Q: The target is a PqqD family peptide modification chaperone from an unclassified Sphingomonas.

Target sequence: MFVRSPSALWTELDGQFMLMNIENGSYYEMAGIGGAIWQMLETPQSEAELIEAILSRYDVERDQCTRDVRAFLDKLVATHVVTEQPDSAGTTAPPAG

Starting minibinder: MSKRERIEEIIEAIERRLENGDTGPEEYYEDLYDGDEDGRFYFKEYKPSENLLKKLIKILKKELQ

A: All structures and effects on binding here are computed predictions, with nothing measured.

Q: Leu56Ala changes the binder's second helix, which has no reliable placement on the target. True or false: this variant and the start are predicted to bind about equally?

A: False; predicted binding is worse, so the start remains the working design. The variant also lacks a reliable placement, leaving no contacts to explain the decline.

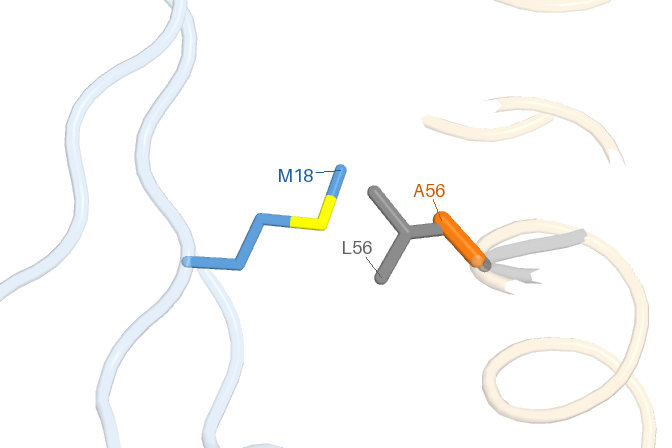
Leu56Ala is overlaid near target Met18, with the old side chain gray, the new one orange and target residues blue. Only one of the repeated predictions is pictured each time, with dashes for its possible hydrogen bonds; some don't hold up in repeat predictions, and the text doesn't count them.

Q: What happens to binding with Arg6Glu and Ile10Val in the first helix and Tyr46Trp in the second strand, all without established contacts?

A: It is predicted to deteriorate, so none is kept. Docking stays uncertain, and no single substitution can be blamed.

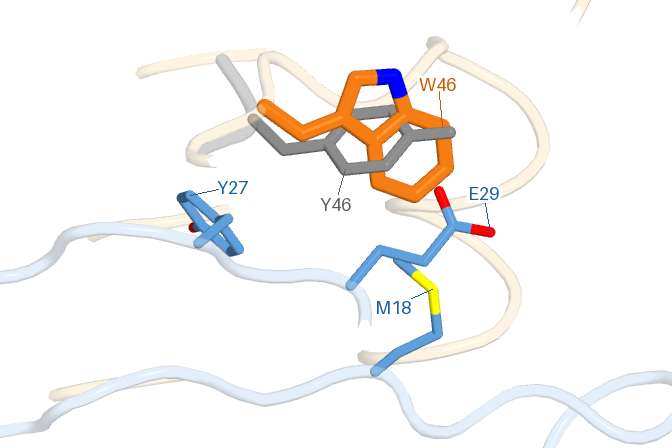
Tyr46Trp is shown with target Met18, Tyr27 and Glu29.

Q: Is binding impaired by Glu8Leu, Ile10Leu and Ile14Met, at first-helix positions with no defined partners?

A: Not at all; predicted binding is enhanced, and all three are kept. The binder now docks convincingly, with Leu10 against target Leu9, Trp10 and Thr11, and Met14 against target Met20 and Tyr27. Binder Leu8 makes no lasting contact. A better hydrophobic fit to the target's strands is plausible, though the credit cannot be divided.

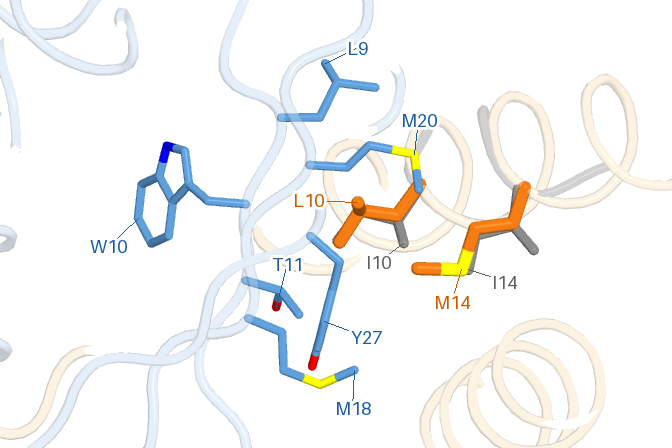
Ile10Leu and Ile14Met are overlaid beside target Leu9, Trp10, Thr11, Met18, Met20 and Tyr27.

Q: Thr23Val and Asp34Pro replace loop residues that do not steadily touch the target. True or false: predicted binding stays about the same?

A: False; it is better, and both join the working design. Neither new residue engages the target, so contacts do not explain the gain. Proline might stiffen its loop.

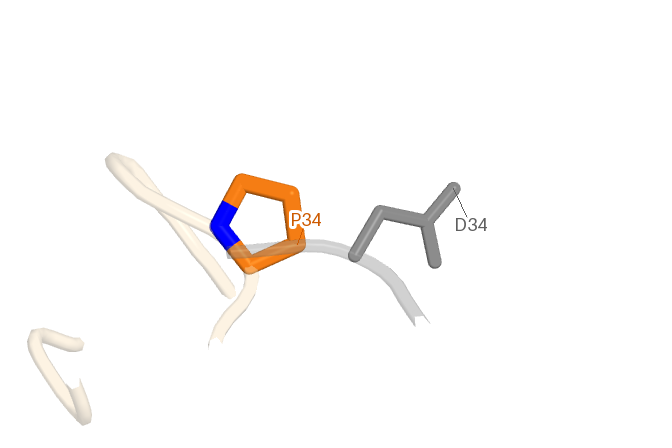
Asp34Pro is shown with no target residue close enough to draw.

Q: Binder Leu10 rests on target Leu9, Trp10 and Thr11. In a binder loop, Phe41 nestles among target Ile33, Ile37, Asp68, Val69 and Phe72, while second-strand Lys44 pairs backbones with target Glu29. What happens with Leu10Gln, Phe41Ile and Lys44Ile?

A: Predicted binding deteriorates sharply, and the set is dropped. The binder no longer docks reliably, perhaps because polar glutamine and smaller isoleucine disturb two hydrophobic anchors at once.

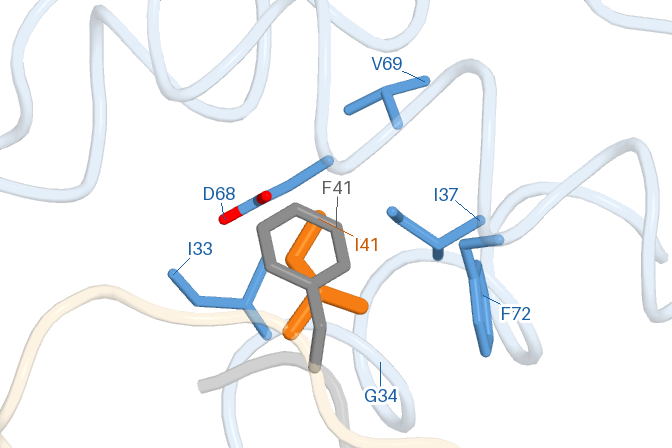
Phe41Ile is shown among target Ile33, Gly34, Ile37, Asp68, Val69 and Phe72.

Q: The binder's loop residue Tyr33 hydrogen-bonds to target Asp68 and leans on it and Ala71. Is binding impaired by Tyr33Phe?

A: No, modelled binding is enhanced, and the substitution stays. The ring loses its hydrogen bond but also reaches target Phe72. Elsewhere, binder Ala13 meets target Met20 and binder Arg17 meets target Asn24, while binder Phe41 leaves target Ile37. The hydroxyl's bond seems dispensable.

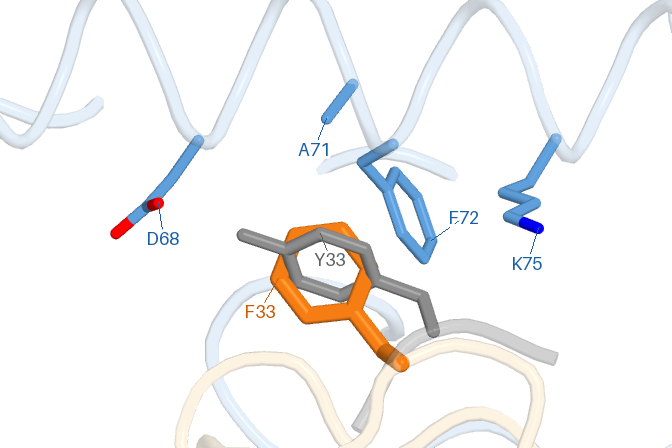
Tyr33Phe is shown with target Asp68, Ala71, Phe72 and Lys75.

Q: Phe41Met replaces the ring lying against target Ile33, Asp68, Val69 and Phe72. True or false: this variant and the working design bind about equally?

A: False; predicted binding is far worse, so Phe41 stays. Reliable docking is lost. Methionine is hydrophobic too, which suggests this pocket needs the broad, rigid shape of a ring.

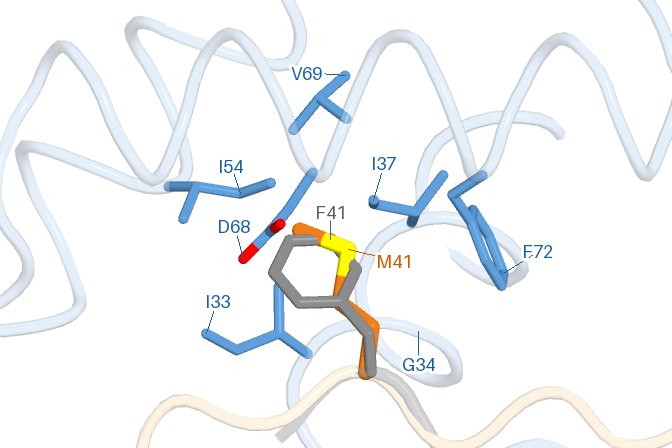
Phe41Met is shown amid target residues including Ile33, Asp68, Val69 and Phe72.

Q: What happens to binding with Glu37Lys, at a loop position with no lasting target contact?

A: It is predicted to deteriorate greatly, and Glu37 is retained. Lysine finds no partner either. Elsewhere some packing is gained, but binder Ala13 leaves target Met20, binder Leu32 leaves target Tyr28, and binder Arg17 loses its bond to target Asn24's backbone. The charge reversal may act indirectly.

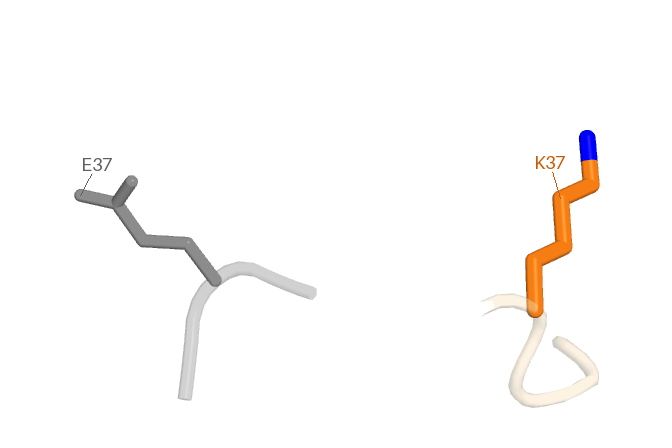
Glu37Lys is overlaid with no target residue near enough to draw.

Q: In the binder, loop residue Gly24 has no steady partner, Phe33 touches target Asp68, Ala71 and Phe72, and Lys44 pairs backbones with target Glu29. Is binding impaired by Gly24Val, Phe33Tyr and Lys44Ile?

A: Not at all; it is predicted to improve, and all three carry forward. Val24 stays unengaged, Ile44 preserves the pairing, and Tyr33 adds hydrogen bonds to target Asp68's side chain and backbone. Binder Arg17 gains one to target Glu23's backbone. Since phenylalanine previously beat tyrosine, the gain may come from the other substitutions, but neither is isolated.

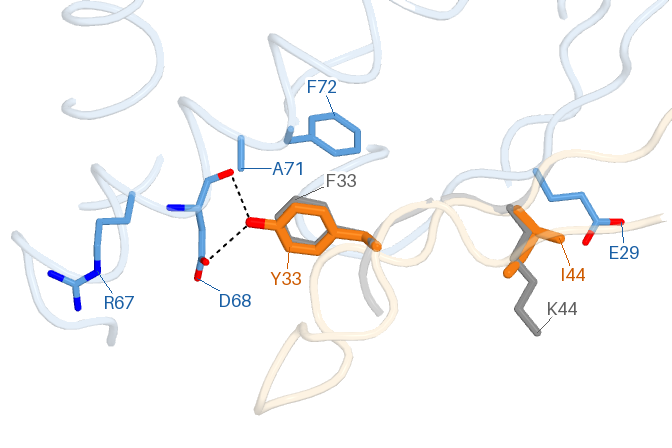
Phe33Tyr and Lys44Ile are shown with target Glu29, Arg67, Asp68, Ala71 and Phe72.

Q: Tyr33Asn replaces that tyrosine, which bonds to target Asp68 and touches Ala71 and Phe72. True or false: binding is about equal?

A: False; computed binding is better, and Asn33 enters the working design. It makes no steady target contact, so contacts do not explain the gain. Both isolated replacements of this tyrosine help, hinting that its hydrogen bonds may not repay the cost of shedding water.

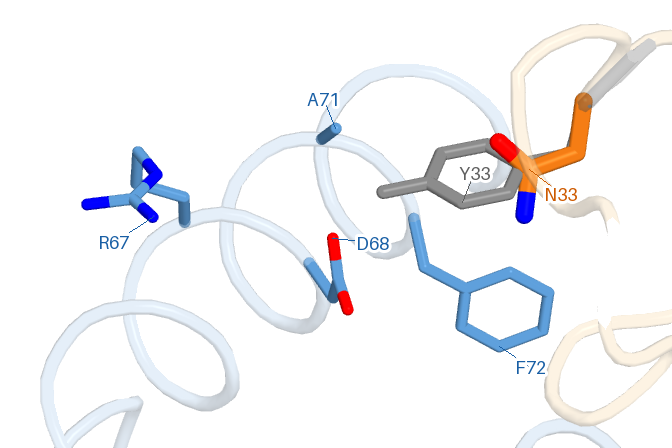
Tyr33Asn is shown near target Arg67, Asp68, Ala71 and Phe72.

Q: Lys3, in the binder's first helix, hydrogen-bonds to target Glu12's backbone. What happens with Lys3His?

A: Predicted binding stays about level, and Lys3 remains. Histidine bonds to target Thr11 instead, apparently an even trade.

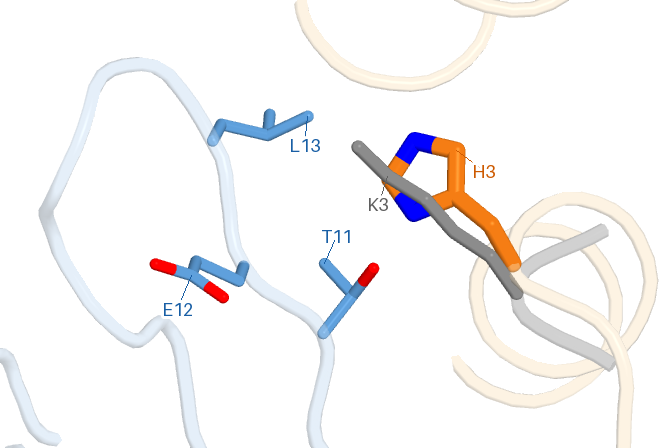
Lys3His is shown with target Thr11, Glu12 and Leu13.

Q: On the binder's helices, Ala13, Leu56 and Glu63 touch target Met20, Tyr27 and Leu13, respectively. Is binding impaired by Ala13Arg, Leu56Val and Glu63Asp?

A: Yes, it is predicted to be severely impaired, and none is kept. All retain their partners, and Arg13 adds target Ile22, but binder Arg17 loses target Met20 as binder Leu10 gains it. Crowding by arginine or a poorer fit of the shorter side chains could be responsible.

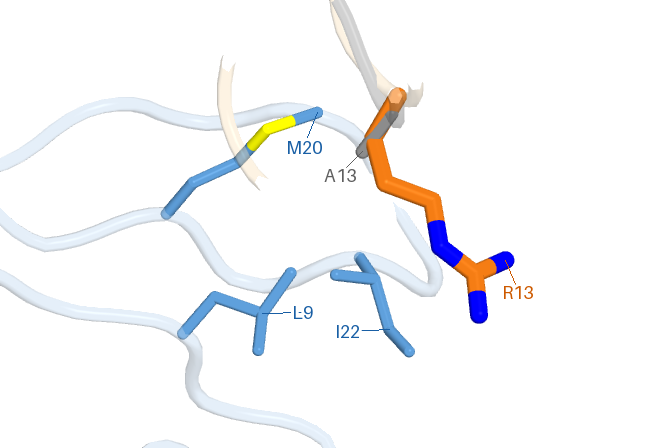
Ala13Arg is shown with target Leu9, Met20 and Ile22.

Q: In the binder's second strand, Ile44 pairs backbones with target Glu29, and Glu45 lies against and hydrogen-bonds to target Tyr28. True or false: Ile44Tyr with Glu45Asp leaves binding about equal?

A: False; modelled binding is far worse, and both are discarded. The binder docks differently: Tyr44 touches target Met20 and pairs backbones with target Gly25, while Asp45 is unengaged. Aspartate's shorter reach and tyrosine's bulk may each disfavor the original strand pairing.

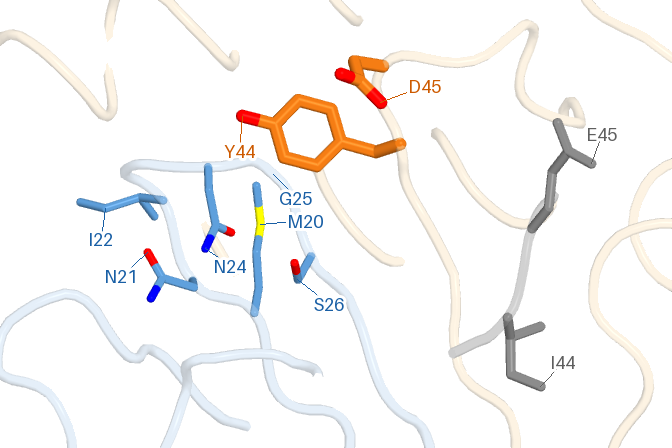
Ile44Tyr and Glu45Asp are overlaid near target residues including Met20, Ile22 and Gly25.

Q: What happens when Leu10Arg alone replaces the leucine covering target Leu9, Trp10 and Thr11?

A: Predicted binding falls steeply, so Leu10 stays. The binder shifts, with Arg10 reaching target Met20, Ile22 and Gly25. Binder Arg6 abandons target Trp10 for a salt bridge with target Glu23, and binder Lys3 loses its hydrogen bond. A long, charged side chain probably suits leucine's largely nonpolar patch poorly.

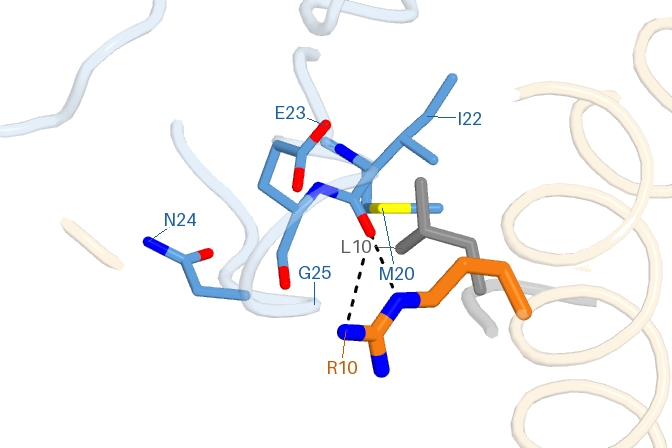
Leu10Arg is overlaid beside target Met20, Ile22, Glu23, Asn24 and Gly25.

Q: Binder loop residue Leu32 touches target Tyr28 and bonds through its backbone to target Lys75, while binder Phe41 fills its pocket. Is binding impaired by Leu32Ala with Phe41Val?

A: Yes, predicted binding is heavily impaired, and the working design stands. Ala32 loses contact, Val41 only grazes target Ile33 and Gly34, and binder Arg40 loses its backbone bond to that glycine. Both replacements seem too small, though their effects cannot be separated.

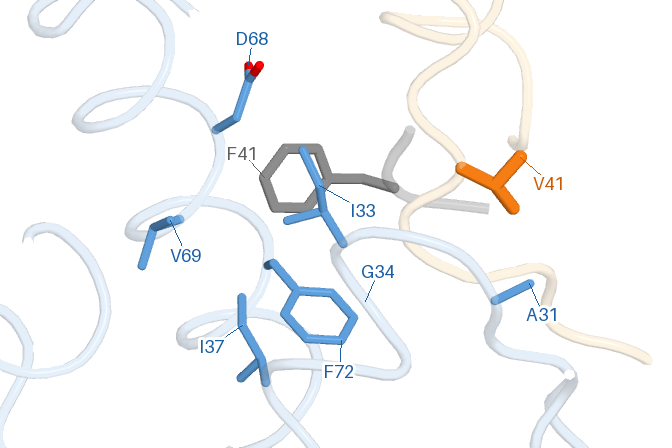
Phe41Val is shown among target residues including Ile33, Gly34, Val69 and Phe72.

Q: Leu60, in the binder's second helix, rests on target Met18. True or false: the Leu60Asn variant binds about as well as the working design?

A: False; it is predicted to bind far worse and is dropped. Asn60 merely brushes target Thr11. The first helix gains contacts around target Met20 and Tyr27 but loses others with target Trp10, Thr11 and Glu12. Hydrophobic packing on Met18 probably helps position both helices.

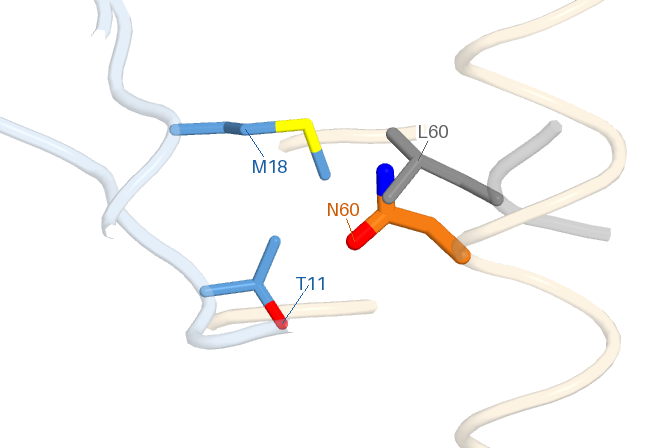
Leu60Asn is shown with target Thr11 and Met18.

Q: Which design comes out best overall?

A: The one carrying Glu8Leu, Ile10Leu, Ile14Met, Thr23Val, Gly24Val, Tyr33Asn, Asp34Pro and Lys44Ile. It has a confidently modelled interface and is predicted to bind far better than the start.

Final sequence: MSKRERILELIEAMERRLENGDVVPEEYYEDLNPGDEDGRFYFIEYKPSENLLKKLIKILKKELQ

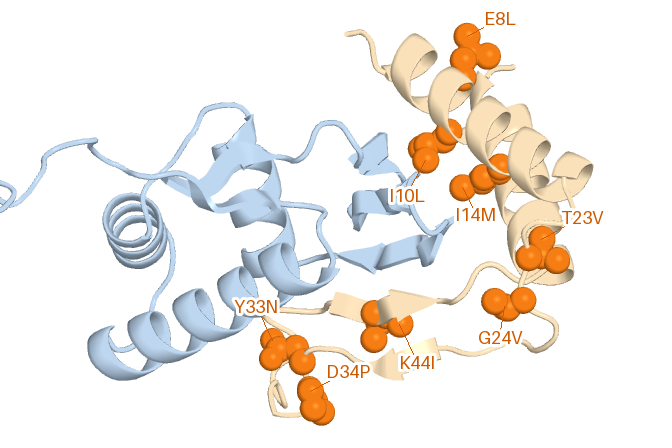
The final complex shows the target in pale blue and the binder in pale orange, with side chains that differ from the start as orange spheres.

Q: What does this target want from a binder?

A: The predictions favor an aromatic ring at binder position 41, against target Ile33, Val69 and Phe72, with binder Phe43 nearby on target Tyr28, Met30 and Leu76. They favor backbone pairing of binder Tyr42, Ile44 and Tyr46 with target Ala31, Glu29 and Tyr27, supported by binder Glu45 on target Tyr28. The target's strands suit nonpolar side chains: binder Leu10 on target Leu9 through Thr11, Met14 on target Met20, and Leu60 on target Met18. Binder position 33 needs no direct contact.

They disfavor charged or polar replacements for the binder's Leu10 and Leu60, removing the ring at 41, reversing the charge at 37, and combining tyrosine at 44 with aspartate at 45.